Replacing residues in a minibinder for a Pseudomonas methyltransferase

A phenylalanine near the end of the target's chain lies nestled among side chains from one strand and two helices of the starting binder. The target is a SAM-dependent methyltransferase from Pseudomonas, possibly just one domain of it, and the binder has 94 residues. All structures and binding outcomes here are computed, not measured.

Target: MTPVILSRKLTTSLPKIEAEKLCSEFSLWKDDGIGPGDFFGKDTAFARPPEVVRMGIRKVHLETPDVQDLWNAMLEAGKNNPLKFTSDKILVYGSLADLEHAPYLLLTILEPGHDQMEDPYVVRSLGVFYESERQQIGKFFPAGHWMTYGFPGTTD

Starting binder: SSRKTYTVQIFFYRNDEGNPVAQMQAVSRIVRADGSVTRSPVSHEEFAEILRADPDLAREIADAARAVIGDDEFERLVAHARRTGDLPIALLAR

This is the structural model for those sequences.
């Protein structure tokens, strides 16, 4: 199960049910390597500025009601090019490679995503925010602490 | 026939106030005889219901958490979860 951490911003800004679903669906998406269209579409790195590029943060388009029919139609037609699955709701995330198990950090959601990604102040602020969250996460136990626990489902 | 399993992952950290806190994720997987897999997120509410119905499981998960973060930090974690209404974590009592 891919380790996933929500930023404090997402933890407080999303309704609890939506935050839980986002985290679980992201973890399953990374685990299964399932193609685009289930909740996650186009997934790319930032191209600029250099300081944000070096941080290795990424952006992935989220399925919204206004694109759902198009994404479903593409999936039914057998199309699996992730670059075609676009929306204006964009999750910004990174990998915390310095921590044990290299968890993903889900940083924030941009909506309208395309307009915000074109704003250089927004992009630089994402870099500052990512570094701040990375340092805060680093204040837990020295190696970070994870547990994974598996158990059978109850039978009828 | 099919097989259903659950996987729970817990990440332990400290918040800005220095309190031990956790983020929890849970998923279910159903593996069918033909090898097909259905995966589903498990809500905190559903997991809390599982823990309420199975005190032995809640104790096993609590023991695993204590093995990771120690007894003192685990007690602080659960106490904080009870104050803040973090139900799955609050149910990891001894």
């Amino acid at each position: 199960m891919t380790p996933v951490i929500l930023s404090r911003k997402l933890t407080t800004s999303l309704p609890k049910i939506e935050a839980e679903k986002l985290c679980s669906e992201f973890s399953l998406w990374k685990d299964d390597g399932i193609g685009p269209g289930d909740f996650f579409g186009k997934d790319t790195a930032f191209a600029r500025p250099p300081e944000v590029v070096r941080m290795g943060i990424r952006k992935v388009h989220l399925e919204t009601p206004d694109v759902q029919d198009l994404w479903n139609a593409m999936l039914e037609a057998g199309k699996n090019n992730p670059l075609k699955f676009t929306s204006d709701k964009i999750l910004v995330y990174g990998s915390l490679a310095d921590l044990e198990h290299a968890p993903y950090l889900l940083l924030t959601i941009l909506e309208p995503g395309h307009d915000q990604m074109e704003d250089p102040y927004v992009v630089r602020s994402l870099g500052v925010f990512y570094e701040s969250e990375r340092q805060q996460i680093g204040k837990f136990f020295p190696a970070g602490h994870w547990m994974t626990y598996g158990f059978p489902g109850t039978t009828d | 026939s099919s097989r259903k399993t659950y996987t729970v992952q817990i990440f332990f950290y400290r918040n800005d106030e220095g309190n031990p806190v956790a983020q929890m994720q849970a998923v279910s997987r159903i593996v069918r005889a033909d090898g097909s897999v259905t995966r589903s997120p498990v809500s905190h509410e559903e997991f809390a219901e599982i823990l309420r119905a199975d005190p032995d499981l809640a104790r096993e998960i609590a023991d695993a958490a204590r093995a990771v973060i120690g007894d003192d930090e685990f007690e602080r974690l659960v106490a904080h979860a009870r104050r803040t209404g973090d139900l799955p974590i609050a149910l990891l009592a001894r």

That phenylalanine is the target's Phe151, on a strand that pairs with the binder's first strand through backbone hydrogen bonds. Every replacement is made in the binder, and each variant is compared with the reference, the best design so far.

1. Q: Is predicted binding enhanced by the phenylalanine 12 to valine variant? A: No, diminished. On the first strand, Phe12 packs against the target's His145 and Met147. Valine keeps the backbone hydrogen bond to His145 but loses the packing, probably because it is too short.

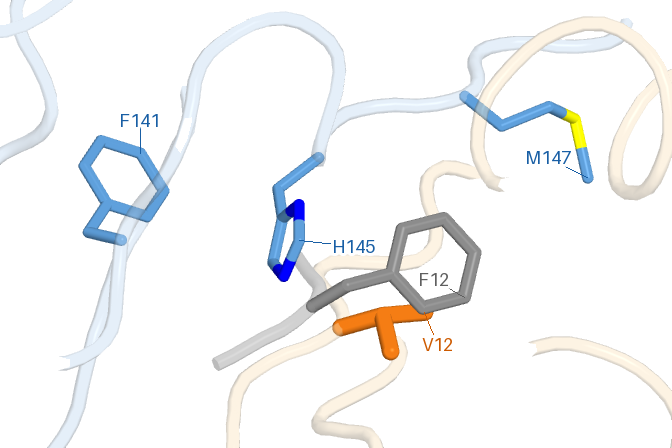
Phenylalanine 12 to valine, with the old side chain gray, the new one orange and the target's Phe141, His145 and Met147 blue. These views use one predicted model apiece and draw its polar contacts as dashes; some don't hold up in repeat predictions, and the text doesn't count them.

2. Q: Is alanine 65 to valine likely to harm binding? A: Yes, it is predicted to be harmful. Ala65, in the second helix, only grazes the target's Met147, whereas valine packs against it. The added contact does not explain the loss, though a branched side chain may sit poorly in this helix.

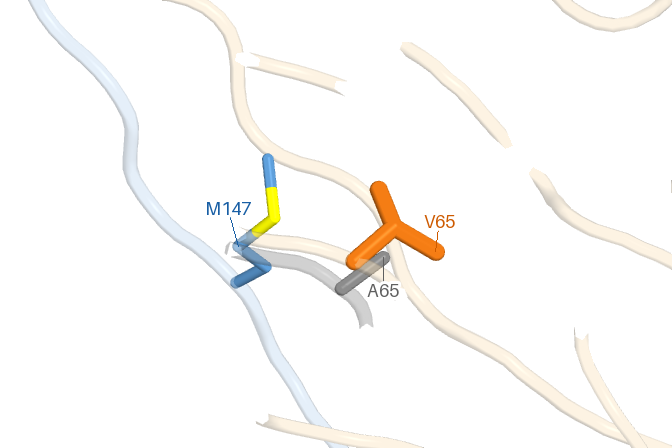
Alanine 65 to valine, beside the target's Met147.

3. Q: Might phenylalanine 11 to tyrosine, with glutamate 60 to alanine, make a weaker binder? A: Yes, a weaker one is predicted. On the first strand, Tyr11 keeps the target's Ile5 and Trp146 but loses Phe140. In the second helix, Ala60 cannot make glutamate's hydrogen bond to the target's Tyr149. Either change could be responsible.

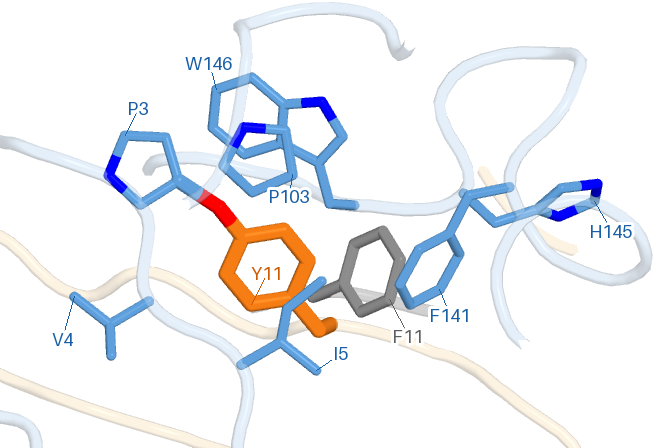
Phenylalanine 11 to tyrosine, near the target's Ile5, Phe141 and Trp146.

4. Q: If we change tyrosine 6 to glutamate, do we lose affinity? A: Yes, predicted affinity falls sharply. Tyr6, on the first strand, lies against the target's Phe151 and Gly153. Glutamate keeps the backbone bond and packing with Phe151 but loses Gly153. A charge is probably a poor substitute for a ring on this nonpolar surface.

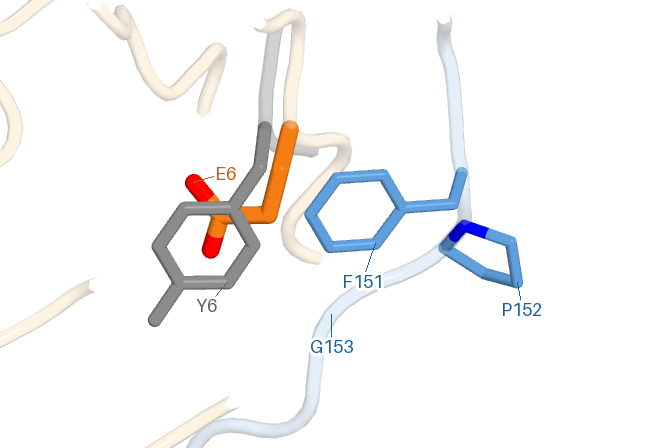
Tyrosine 6 to glutamate, with the target's Phe151, Pro152 and Gly153.

5. Q: Is predicted binding enhanced by the leucine 57 to methionine variant? A: No, greatly diminished. Both side chains reach from the second helix to the target's Phe151. Elsewhere, backbone bonds form with the target's tail, and the binder's Gln9 leaves the target's Trp146. These shifts hardly explain so large a loss; methionine's flexibility may contribute.

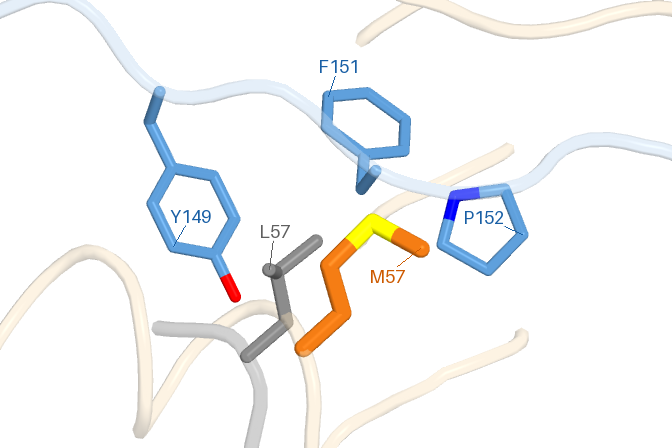
Leucine 57 to methionine, with the target's Tyr149, Phe151 and Pro152.

6. Q: Is phenylalanine 11 to tyrosine, with glutamate 73 to lysine, likely to harm binding? A: Yes, it is predicted to be very harmful. Tyr11 again loses the target's Phe140, this time gaining Ile137. Position 73, in the third helix, makes no lasting target contact with either charge. The hydroxyl may suit this hydrophobic patch poorly, but tyrosine is never tested alone.

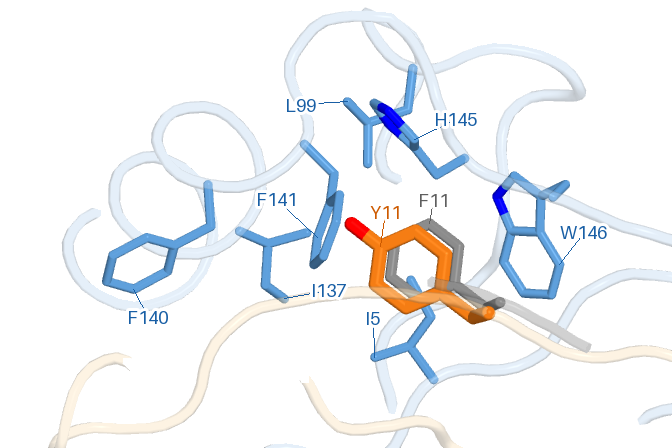
Phenylalanine 11 to tyrosine, among the target's Ile5, Ile137, Phe140 and Trp146.

7. Q: Might glutamine 25 to phenylalanine, with arginine 39 to aspartate, make a weaker binder? A: Not weaker; it is predicted to be stronger. On the second strand, Gln25 packs only on the target's Met1, while phenylalanine also reaches Val4, Cys23, Ser24 and Ser27. On the third strand, Asp39 stays against the target's Leu28 but trades a salt bridge with its Asp32 for a nearby like charge. Broader packing plausibly outweighs that cost, though neither replacement is tested alone. Both carry forward in the new reference.

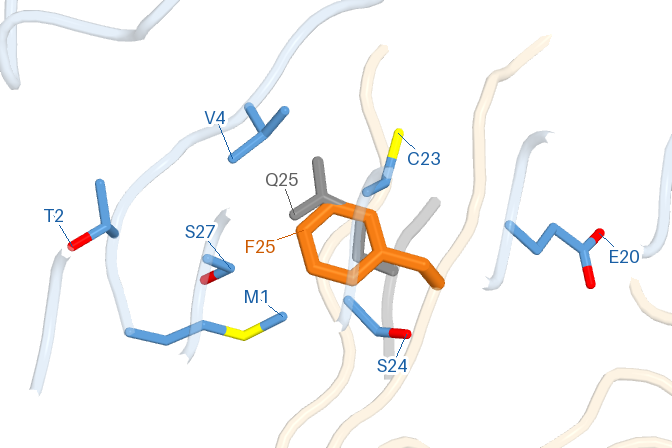
Glutamine 25 to phenylalanine, with the target's Met1, Val4, Cys23, Ser24 and Ser27.

8. Q: If we change glutamate 60 to valine, do we lose affinity? A: Yes, predicted affinity drops steeply. Valine packs on the target's Tyr149 but cannot hydrogen-bond to it, and the binder's Ala64 loses touch with that ring. As with alanine in variant 3, the missing polar partner may matter.

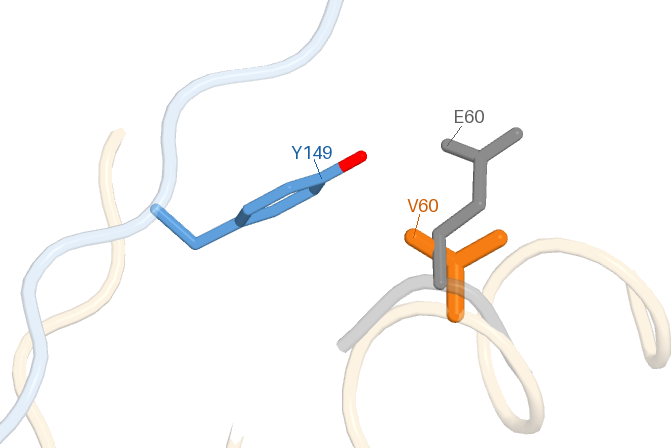
Glutamate 60 to valine, beside the target's Tyr149.

9. Q: Is predicted binding enhanced by the leucine 87 to methionine variant? A: No, essentially unaltered. In the fourth helix, either side chain merely brushes the target's Lys16, so there seems little to gain or lose. The reference keeps leucine.

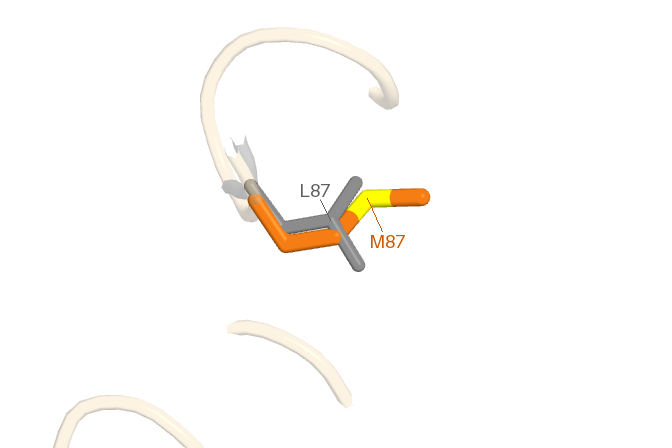
Leucine 87 to methionine, with no target residue near enough to be drawn.

10. Q: Is lysine 4 to glycine, with aspartate 86 to threonine, likely to harm binding? A: Yes, it is predicted to be very harmful. Gly4 keeps the backbone bond to the target's Gly153, but its flexibility may loosen the first strand. In a loop, Thr86 gives up aspartate's salt bridge to the target's Lys16. The two effects cannot be separated.

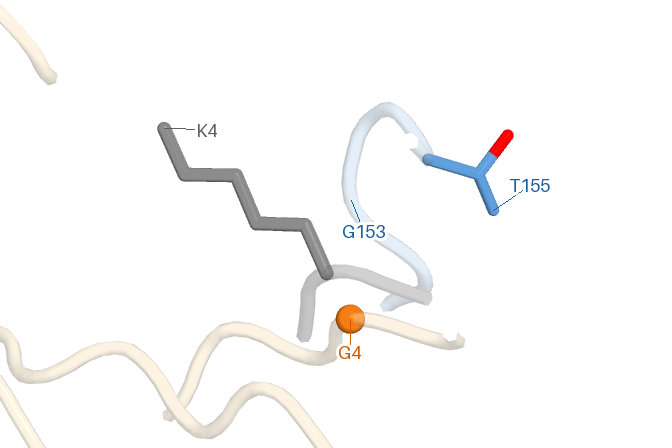
Lysine 4 to glycine, with the target's Gly153 and Thr155.

11. Q: Might valine 27 to glutamate, with proline 41 to leucine, make a weaker binder? A: Yes, a much weaker one is predicted. On the second strand, Val27 packs on the target's Met1, Ser24 and Leu28. Glutamate keeps only Met1 and approaches the target's Asp31, which probably repels it. On the third strand, Leu41 packs on the target's Ser24, which proline only skims. Either replacement could be at fault.

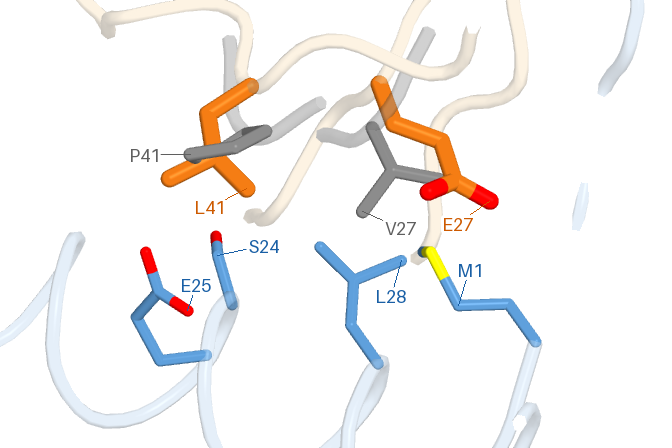
Valine 27 to glutamate and proline 41 to leucine, with the target's Met1, Ser24, Glu25 and Leu28.

12. Q: If we change phenylalanine 12 to isoleucine, do we lose affinity? A: Yes, predicted affinity falls sharply. Packing on the target's His145, Trp146 and Met147 disappears, as does the backbone bond to His145, leaving only a glancing contact with Phe141. Together with variant 1, this suggests that smaller branched side chains cannot replace the ring.

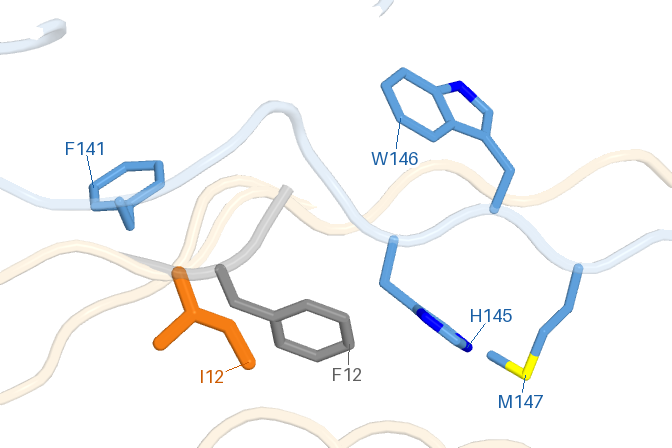
Phenylalanine 12 to isoleucine, with the target's Phe141, His145, Trp146 and Met147.

13. Q: Is predicted binding enhanced by the glutamine 9 to tyrosine variant? A: No, greatly diminished. From the first strand, Gln9 packs on the target's Met1 and Pro3 and hydrogen-bonds to its Val4 backbone. Tyrosine keeps Met1 and gains Trp146 and Thr148, but loses Pro3 and the bond. A slim amide seems to suit the start of the target's chain better.

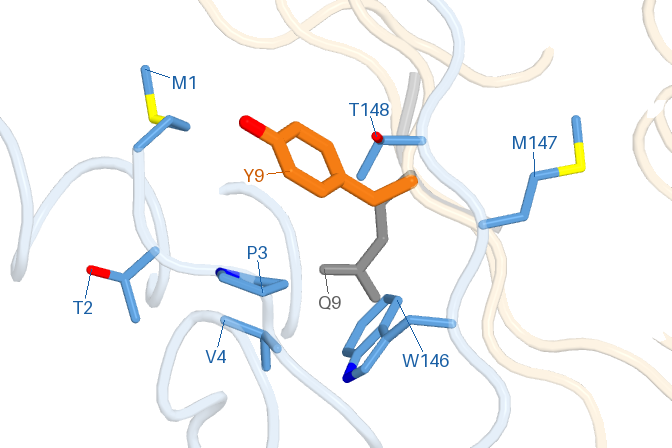
Glutamine 9 to tyrosine, with the target's Met1, Pro3, Val4, Trp146 and Thr148.

14. Q: Is isoleucine 61 to tyrosine likely to harm binding? A: Yes, it is predicted to be very harmful. Ile61, in the second helix, packs on the target's Tyr149. Tyrosine adds Met147, Phe151 and a hydrogen bond to the Tyr149 backbone, yet the binder's Ala64 loses its contact with Tyr149. The larger ring may crowd the helix out of position.

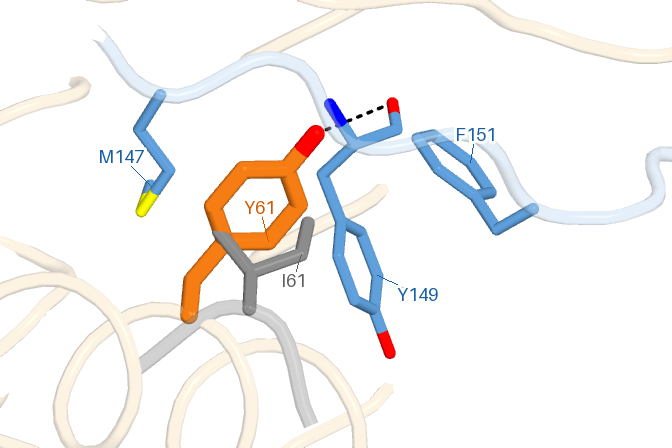
Isoleucine 61 to tyrosine, with the target's Met147, Tyr149 and Phe151.

15. Q: Might asparagine 15 to isoleucine make a weaker binder? A: Yes, a much weaker one is predicted. Neither residue, at the end of the first strand, holds a steady target contact, and small shifts elsewhere offer no clear explanation. Asparagine may help the binder's chain turn here.

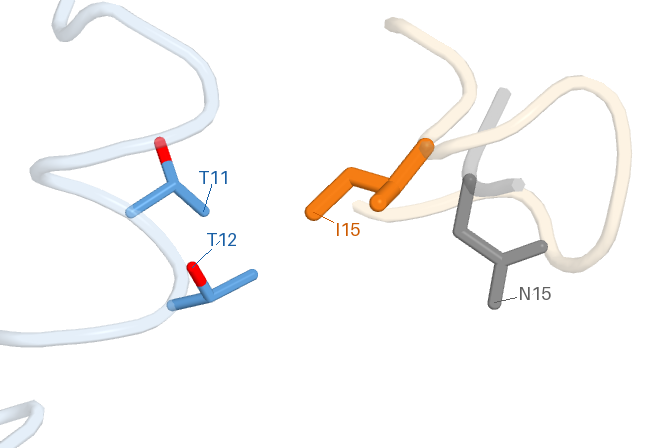
Asparagine 15 to isoleucine, near the target's Thr11 and Thr12.

16. Q: If we change phenylalanine 11 to glycine, do we lose affinity? A: Yes, predicted affinity falls. In the reference, the ring packs on the target's Ile5, Phe141 and Trp146, whereas glycine makes only faint contact with His145 and Trp146. Leaving this hydrophobic patch uncovered is the likely cost.

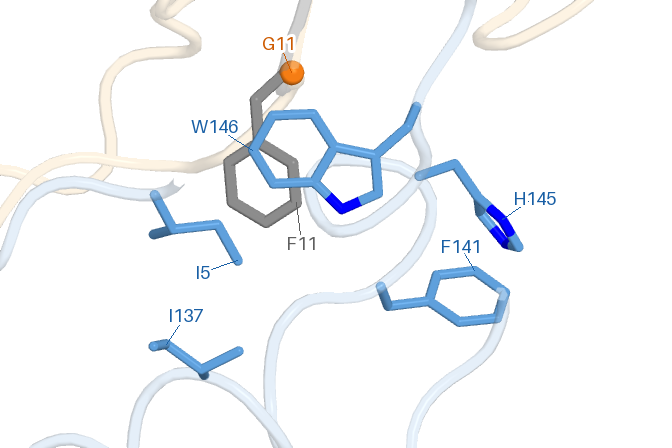
Phenylalanine 11 to glycine, with the target's Ile5, Phe141, His145 and Trp146.

17. Q: Is predicted binding enhanced by the leucine 57 to isoleucine variant? A: Yes, enhanced. Isoleucine still packs on the target's Phe151, while the binder's Glu60 gains packing on the target's Tyr149, and its Pro41 on the target's Glu25. Since leucine and methionine also reach Phe151, side-chain shape probably makes the difference. This variant becomes the reference.

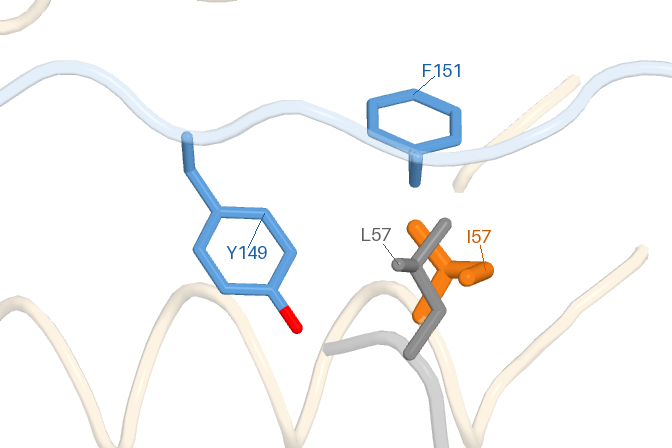
Leucine 57 to isoleucine, with the target's Tyr149 and Phe151.

The best design overall carries glutamine 25 to phenylalanine, arginine 39 to aspartate and leucine 57 to isoleucine. It is predicted to bind far better than the starting binder, and its interface is modelled with confidence.

Final binder: SSRKTYTVQIFFYRNDEGNPVAQMFAVSRIVRADGSVTDSPVSHEEFAEILRADPDIAREIADAARAVIGDDEFERLVAHARRTGDLPIALLAR

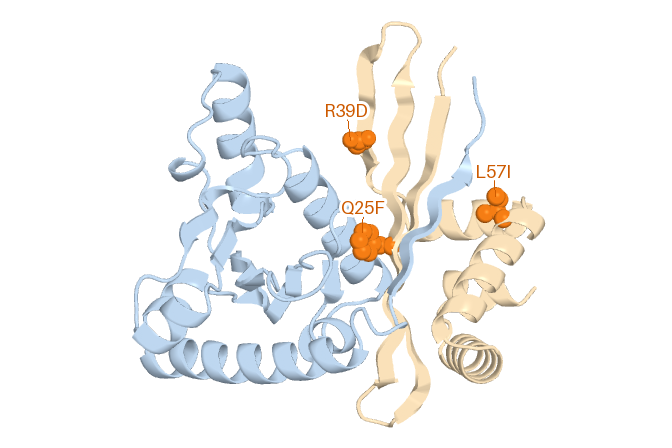
The final complex, with the target pale blue, the binder pale orange and the side chains that differ from the start as orange spheres.

What does this target want? The predictions favor a binder strand paired with the target from His145 to Gly153, bearing aromatic rings at binder positions 6, 11 and 12 and glutamine at 9. From the binder's second helix, they favor isoleucine at 57 against the target's Phe151, glutamate at 60 and isoleucine at 61 against its Tyr149, and a small alanine at 65. Near the target's Met1 and Ser24, the binder's Phe25 and Val27 provide nonpolar cover, though both are judged only from paired replacements.

The predictions disfavor shrinking the first strand's rings, putting a negative charge at binder position 6 (and possibly 27), removing the hydrogen bond to the target's Tyr149, and adding bulk at binder positions 9, 61 or 65. Extra contacts alone do not assure better predicted binding, and even a residue without steady target contact, such as the binder's Asn15, can be worth keeping.